Q: How does a nanobody grip a site that combines an exposed strand edge, hydrophobic patches and charged helices? The target is a PTS EIIB type-3 domain-containing protein from Coriobacteriaceae.

Target: MKWMLCCFAGMTTSILGAKLEEEARGRGLDVEVKVFPIAEAESAMDGMQAILLGPHVKYMAEELAKTAGDIPIYIIPPQDFGMMNTKKIVDAVLEAIG

Starting nanobody: EVQLVESGGGLVQAGGSLRLSCAASGRTSILKVMGWFRQAPGKERTFVARINLRNGSTYYADSVKGRFTISRDNAKNTVYLQMNSLKPEDTAIYYCAASVAFSDDEEFGYWGQGTQVTVSS

Backbone model:
Amino acid sequence: MKWMLCCFAGMTTSILGAKLEEEARGRGLDVEVKVFPIAEAESAMDGMQAILLGPHVKYMAEELAKTAGDIPIYIIPPQDFGMMNTKKIVDAVLEAIG
Amino acid sequence: EVQLVESGGGLVQAGGSLRLSCAASGRTSILKVMGWFRQAPGKERTFVARINLRNGSTYYADSVKGRFTISRDNAKNTVYLQMNSLKPEDTAIYYCAASVAFSDDEEFGYWGQGTQVTVSS
């Protein structure tokens, strides 16, 4: 599976992406987290099974939904983003995918 | 744009039942989640229930678990709230809400006008 992760960028986003992959791997899931700037999300979402938005870019969810089709969009809560609560984030993303 | 219209509110005796409906119209294809909130007199609006429009999974506030059931009719773009074993504490304006995204914070971008539910003792 491929998941898109968008936020304002910086080292925190890349670290969160890697930690999400590690959490998924610990559950036996083959997940690749692809980090993109929010401005590139619409052009890069093809082939993704989920779009994860950091809390600072949640305002873009409606615009992205116009092109996402059936790809679920998950908005990471600020406290889970800041604490890197990857267990809860992976749970929520898998529930959205169904 | 998306419009949400609630129906089914009214006056009911404690222990009774009501079924609320929420019909979505407009650009409904972008919606991923629909749900219900309620606002009692003088209180903040609080979460009641939500449903994932793709897979049908549901989530409930603790105060309504086992009494309320959220469901959907995909063909009609309509979501229902079956409310059983109603209590006076359930008296509120019930709002339908919809979102293009999933979130634990229950942030919804589209809202109905609300329907009054009054439970008398």

A: It must satisfy backbone groups, cover nonpolar surface and accommodate charges all at once. Initially, its CDR3 pairs with the strand at target Ile73 and Ile75, while CDR1 and CDR2 touch nearby helices and loops. All structures and binding effects here are computed estimates awaiting experimental confirmation. Numbering is sequential along each chain, and edits always apply to the template, the best binder so far.

Q: In CDR3, Ser103 grazes target Tyr74 and Ile75, Glu107 forms a salt bridge with target Lys58, and Gly109 has no steady contact. True or false: Ser103Gly/Glu107Asp/Gly109Thr would outperform the start.

A: True, it is predicted to bind better and becomes the template. Asp107 keeps the bridge and also rests against Ile75, while Thr109 brushes target Glu62. Binder Asp104 loses bonds to target Tyr74 and Lys88 but escapes the like charge of Asp80. The loop may settle better, though no single edit can take credit.

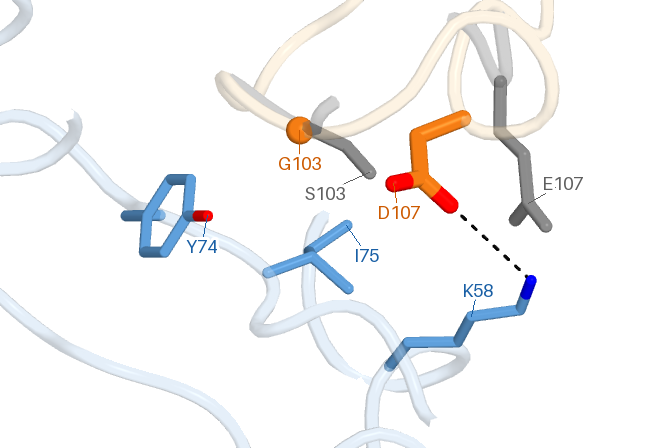
Ser103Gly and Glu107Asp beside target Lys58, Tyr74 and Ile75, with old side chains gray, new ones orange and target residues blue. Each close-up shows one of several predicted models, with close polar atoms joined by dashes; some don't hold up in repeat predictions, and the text doesn't count them.

Q: Ser99 in CDR3 makes no steady target contact. Would Ser99Ala bind better or worse?

A: Better, by prediction, and it is carried forward. Ala99 makes no steady contact either, but binder Ile30 gains contact with target Lys66 and binder Tyr110 loses some with Glu62. The benefit is probably indirect, through loop shape.

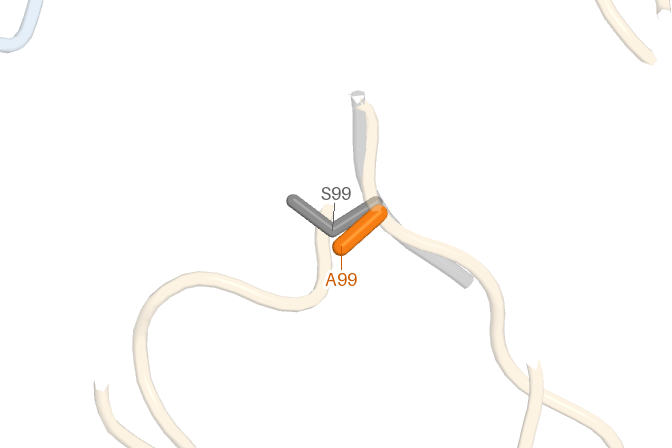
Ser99Ala, with no target residue close enough to be drawn.

Q: In CDR3, Phe102 pairs backbones with the target strand and touches Pro72, Tyr74 and Ala96, while Asp104 touches target Pro77. Would Phe102Lys/Asp104Ser be preferred?

A: No, the template is predicted to bind better. Lys102 keeps the pairing and forms a salt bridge with target Glu95, but the Pro72 and Pro77 contacts disappear. An exposed ion pair may not repay that lost packing.

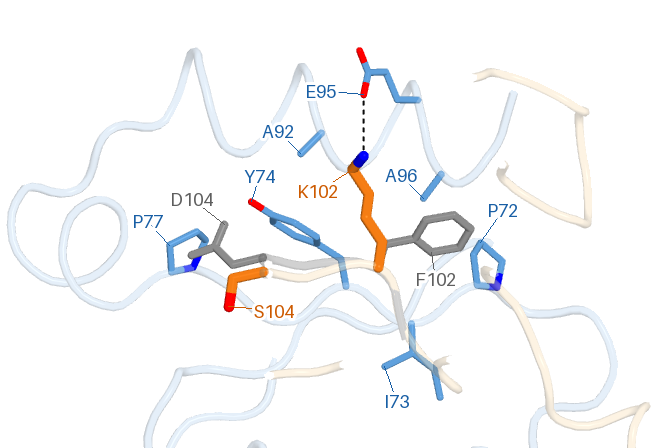
Phe102Lys/Asp104Ser near target Pro72, Tyr74, Pro77 and Glu95.

Q: In CDR2, Asn52 and Arg54 hydrogen-bond to the backbones of target Glu95 and Asp70, respectively. What would you expect from Asn52Met/Arg54Asn?

A: Expect roughly unchanged binding, so the template stays. Met52 lies against target Glu95 and Ala96, Asn54 bonds to the Ala96 backbone, and binder Ser57 bonds to Glu95. The new contacts seem to offset the old.

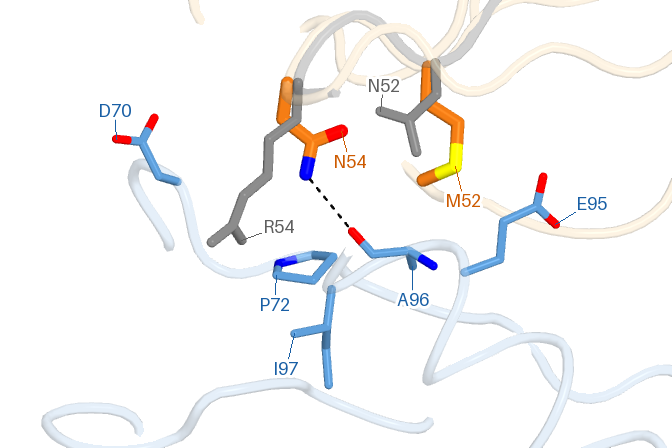
Asn52Met/Arg54Asn near target Asp70, Glu95 and Ala96.

Q: Gly103 only skims target Tyr74 and Ile75. True or false: the reversion Gly103Ser would outperform the template.

A: False, it is predicted to underperform. Serine touches just as lightly, but binder Asp107 leaves target Ile75 and binder Asp104 approaches target Asp80 again. Glycine probably permits a backbone shape that positions both aspartates better.

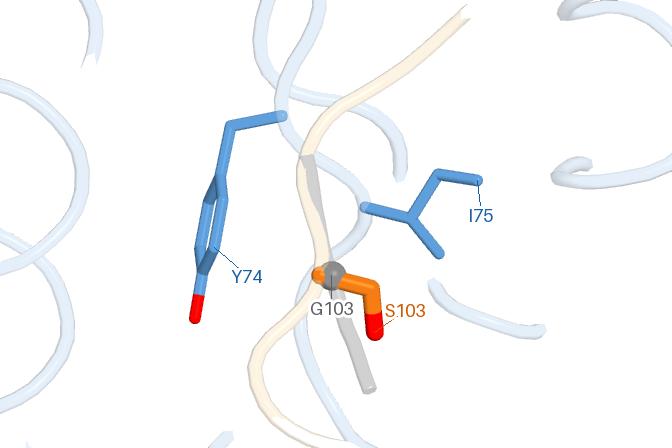
Gly103Ser beside target Tyr74 and Ile75.

Q: Asn55 in CDR2 bonds to the backbone of target Glu95 and touches Gly98. Would Asn55His bind better or worse?

A: Neither; the predictions are about equal, and Asn55 stays. Histidine bonds to the backbone of target Ile97 instead, touching that residue and Gly98. One backbone partner apparently substitutes for another.

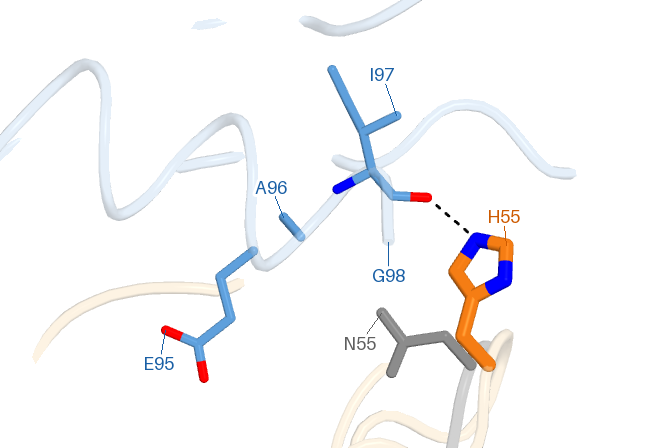
Asn55His near target Glu95, Ile97 and Gly98.

Q: Val100 in CDR3 sits against target Ala61, Glu62 and Ala65, and Phe102 covers Pro72, Tyr74 and Ala96. Would Val100Thr/Phe102Asn be preferred?

A: No, the template is predicted to bind far better. The pose shifts, and although strand pairing survives, Thr100 retains only Glu62 and Asn102 only Ala96 as packing partners. Polar groups probably suit these largely nonpolar surfaces poorly.

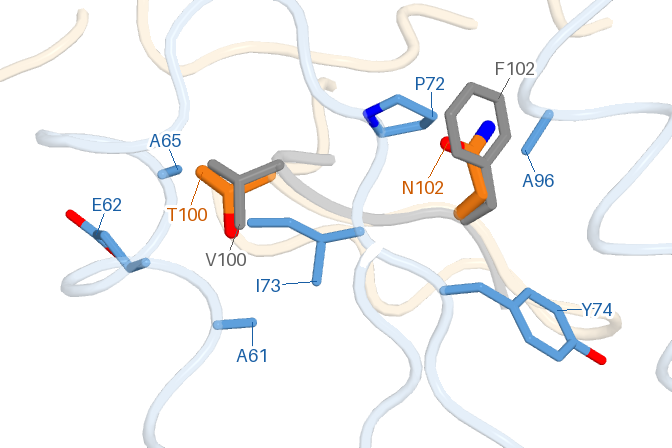
Val100Thr/Phe102Asn near target Ala61, Glu62, Ala65, Tyr74 and Ala96.

Q: Asn52 bonds to the backbone of target Glu95, Ala101 nestles against target Ile73 and Ile75, and Gly103 lightly meets the same strand. What would you expect from Asn52Ile/Ala101Leu/Gly103Phe?

A: Expect much weaker binding. No reliable binding arrangement emerges, so contacts cannot explain the result. Bulk on both sides of binder Phe102 may obstruct strand pairing.

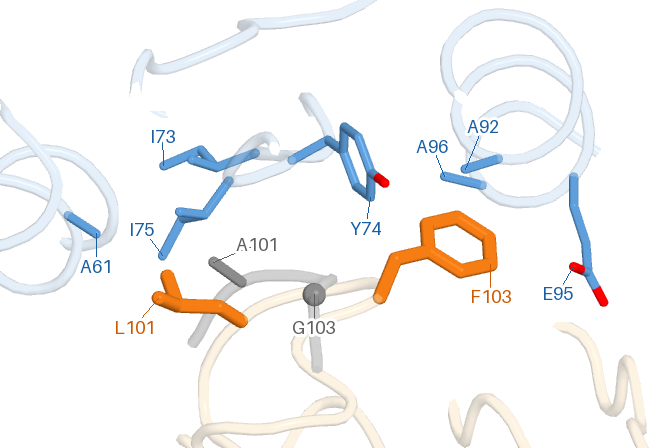
Ala101Leu and Gly103Phe near target Ile73, Tyr74 and Ile75.

Q: Val100 contacts the target helix from Ala61 to Ala65, and Phe102 contacts Pro72, Tyr74 and Ala96. True or false: Val100Ala/Phe102Leu would outperform the template.

A: True, it is predicted to bind better and becomes the template. Ala100 touches only Glu62, while Leu102 keeps the strand pairing and Ala96. Binder Arg54 gains a bond to the Ala96 backbone and contact with target Ile97, and binder Thr109 bonds to Glu62. Smaller, still nonpolar side chains may let neighbouring residues seat more closely.

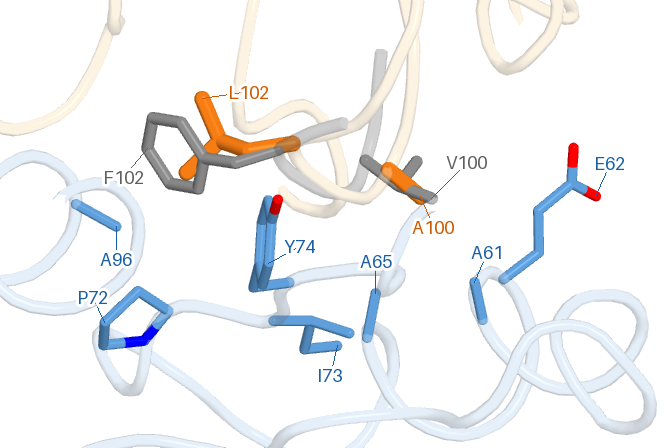
Val100Ala/Phe102Leu near target Glu62, Ile73, Tyr74 and Ala96.

Q: Arg27 in CDR1 touches the like-charged target Lys66, Leu102 touches target Ala96, and Gly103 grazes the strand. Would Arg27Phe/Leu102Gln/Gly103Met bind better or worse?

A: Far worse, by prediction. Phe27 keeps the Lys66 contact without repulsion, but Gln102 loses Ala96. Met103 meets target Ile75 while binder Asp107 leaves it, and binder Asp104 returns to target Asp80 and Lys88. The CDR3 changes plausibly outweigh any relief in CDR1.

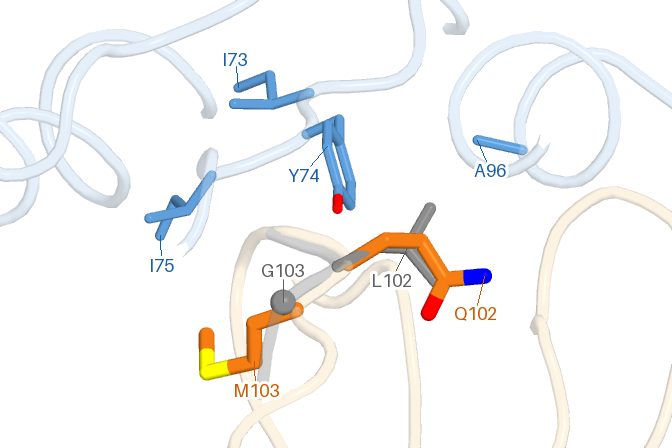
Leu102Gln and Gly103Met near target Tyr74, Ile75 and Ala96.

Q: Asn52 now just brushes target Glu95 and Ala96, while Asp107 bridges to target Lys58 and touches Ile75. Would Asn52Asp/Asp107Glu be preferred?

A: No, the template is predicted to bind far better. The variant cannot be placed with confidence, leaving the cause uncertain. Asp52 could repel Glu95, and the longer Glu107 might fit less well.

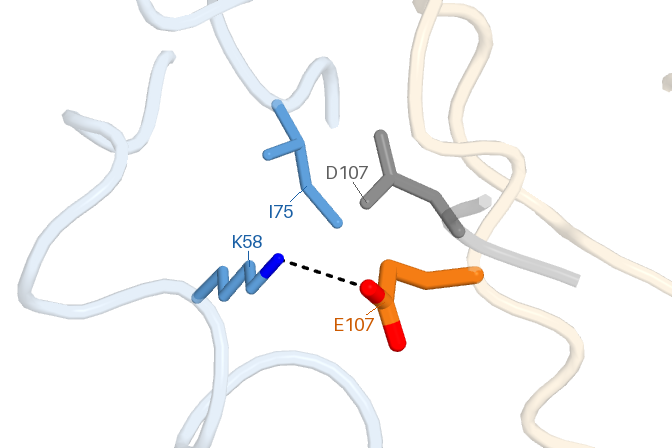
Asp107Glu beside target Lys58 and Ile75.

Q: Arg54 bonds to the backbones of target Asp70, Ala96 and Ile97, and also leans on Ile97. What would you expect from Arg54Trp?

A: Expect much weaker binding. Tryptophan loses those bonds and only grazes Ala96 and Ile97. A rigid ring probably cannot reach the backbone carbonyls that arginine's flexible, donor-rich side chain can.

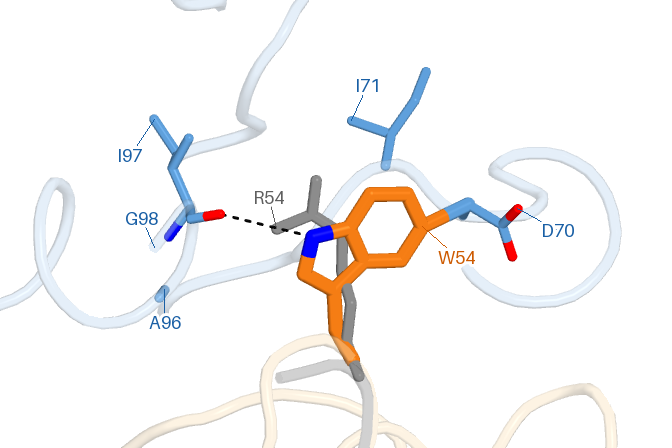
Arg54Trp near target Asp70, Ala96 and Ile97.

Q: Ala100 touches target Glu62, and Gly103 skims Tyr74 and Ile75. True or false: Ala100Pro/Gly103Ser would outperform the template.

A: False, it is predicted to underperform. Pro100 adds contact with target Ala61 and binder Asp104 bonds to Tyr74, but binder Thr109 loses its Glu62 bond. Binder Asp107 again leaves Ile75 as Asp104 nears target Asp80. This resembles Gly103Ser alone, so proline need not be responsible.

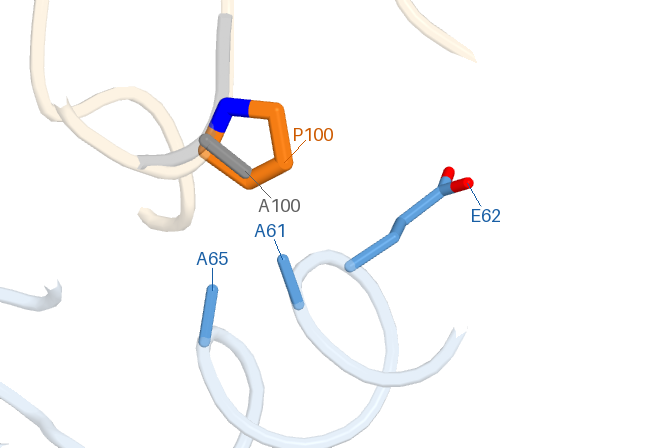
Ala100Pro beside target Ala61, Glu62 and Ala65.

Q: Asn55 bonds to the backbone of target Glu95, Leu102 pairs with the strand and touches target Ala96, and Gly103 lies lightly alongside. Would Asn55Ser/Leu102Tyr/Gly103Asp bind better or worse?

A: Far worse, by prediction, with no dependable pose to interpret. Losing glycine and putting a charge beside target Ile75 may contribute, but the edits cannot be separated.

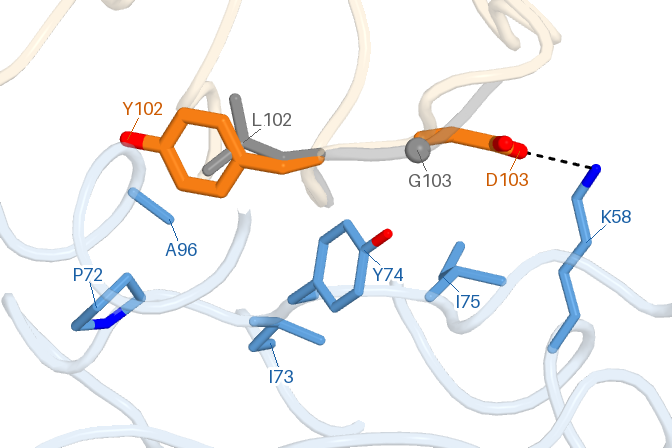
Leu102Tyr and Gly103Asp near target Tyr74, Ile75 and Ala96.

Q: Arg54 links the backbone of target Asp70 with those of Ala96 and Ile97. Would Arg54Tyr be preferred?

A: No, the template is predicted to bind better. Tyrosine rests against Asp70 and Ile97 without those hydrogen bonds, although binder Asn52 picks up one to the Ala96 backbone. That compensation may explain why the loss is smaller than with tryptophan.

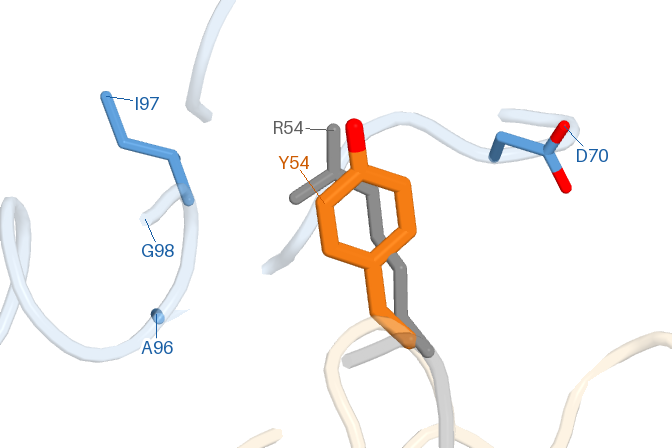
Arg54Tyr near target Asp70, Ala96 and Ile97.

Q: Lys32 in CDR1 bonds to the backbone of target Gly69, and Gly103 brushes the strand. What would you expect from Lys32Tyr/Gly103Ser?

A: Expect much weaker binding. Tyr32 trades that bond for contact with target Pro72, Ser103 still touches lightly, and binder Arg54 lets go of target Ala96 and Ile97. The loss exceeds that of Gly103Ser on an earlier template, suggesting that Lys32 matters too.

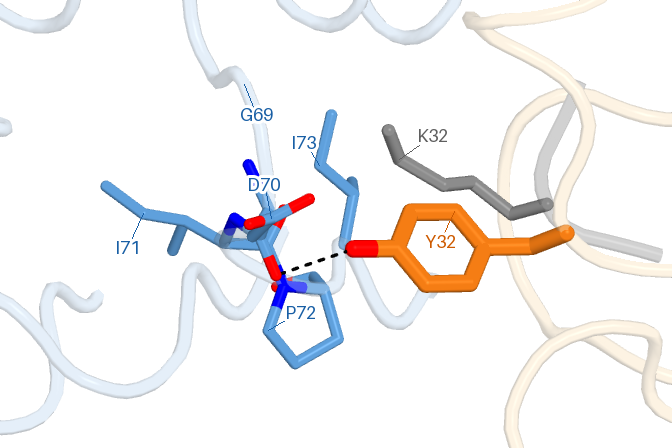
Lys32Tyr near target Gly69, Asp70 and Pro72.

Q: Which design is best overall?

A: The template carrying Ser99Ala/Val100Ala/Phe102Leu/Ser103Gly/Glu107Asp/Gly109Thr, all in CDR3. It is predicted to bind far better than the start, with a confidently modelled interface.

Final nanobody: EVQLVESGGGLVQAGGSLRLSCAASGRTSILKVMGWFRQAPGKERTFVARINLRNGSTYYADSVKGRFTISRDNAKNTVYLQMNSLKPEDTAIYYCAAAAALGDDEDFTYWGQGTQVTVSS

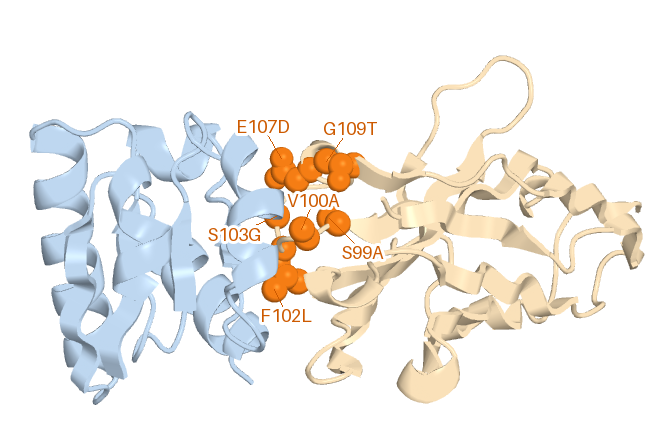
The final complex, with the target pale blue, the binder pale orange and side chains that differ from the start as orange spheres.

Q: What does this target want from a binder?

A: The predictions favor a compact CDR3 paired with the strand at target Ile73 and Ile75: alanines at binder positions 99 to 101, nonpolar Leu102 against target Ala96, and glycine at 103. Binder Asp107 meets target Lys58, while the hydroxyls of binder Thr109 and Tyr110 meet Glu62. Around this core, they favor hydrogen-bond donors to the target backbone, with Lys32 reaching Gly69 and Arg54 reaching Asp70, Ala96 and Ile97. Binder position 55 accepts asparagine or histidine.

They disfavor aromatic rings at binder position 54 and replacing Gly103, even with serine. Polar residues at 102, bulk at 101, Asp52 and Tyr32 also look risky, though these appear only alongside other edits.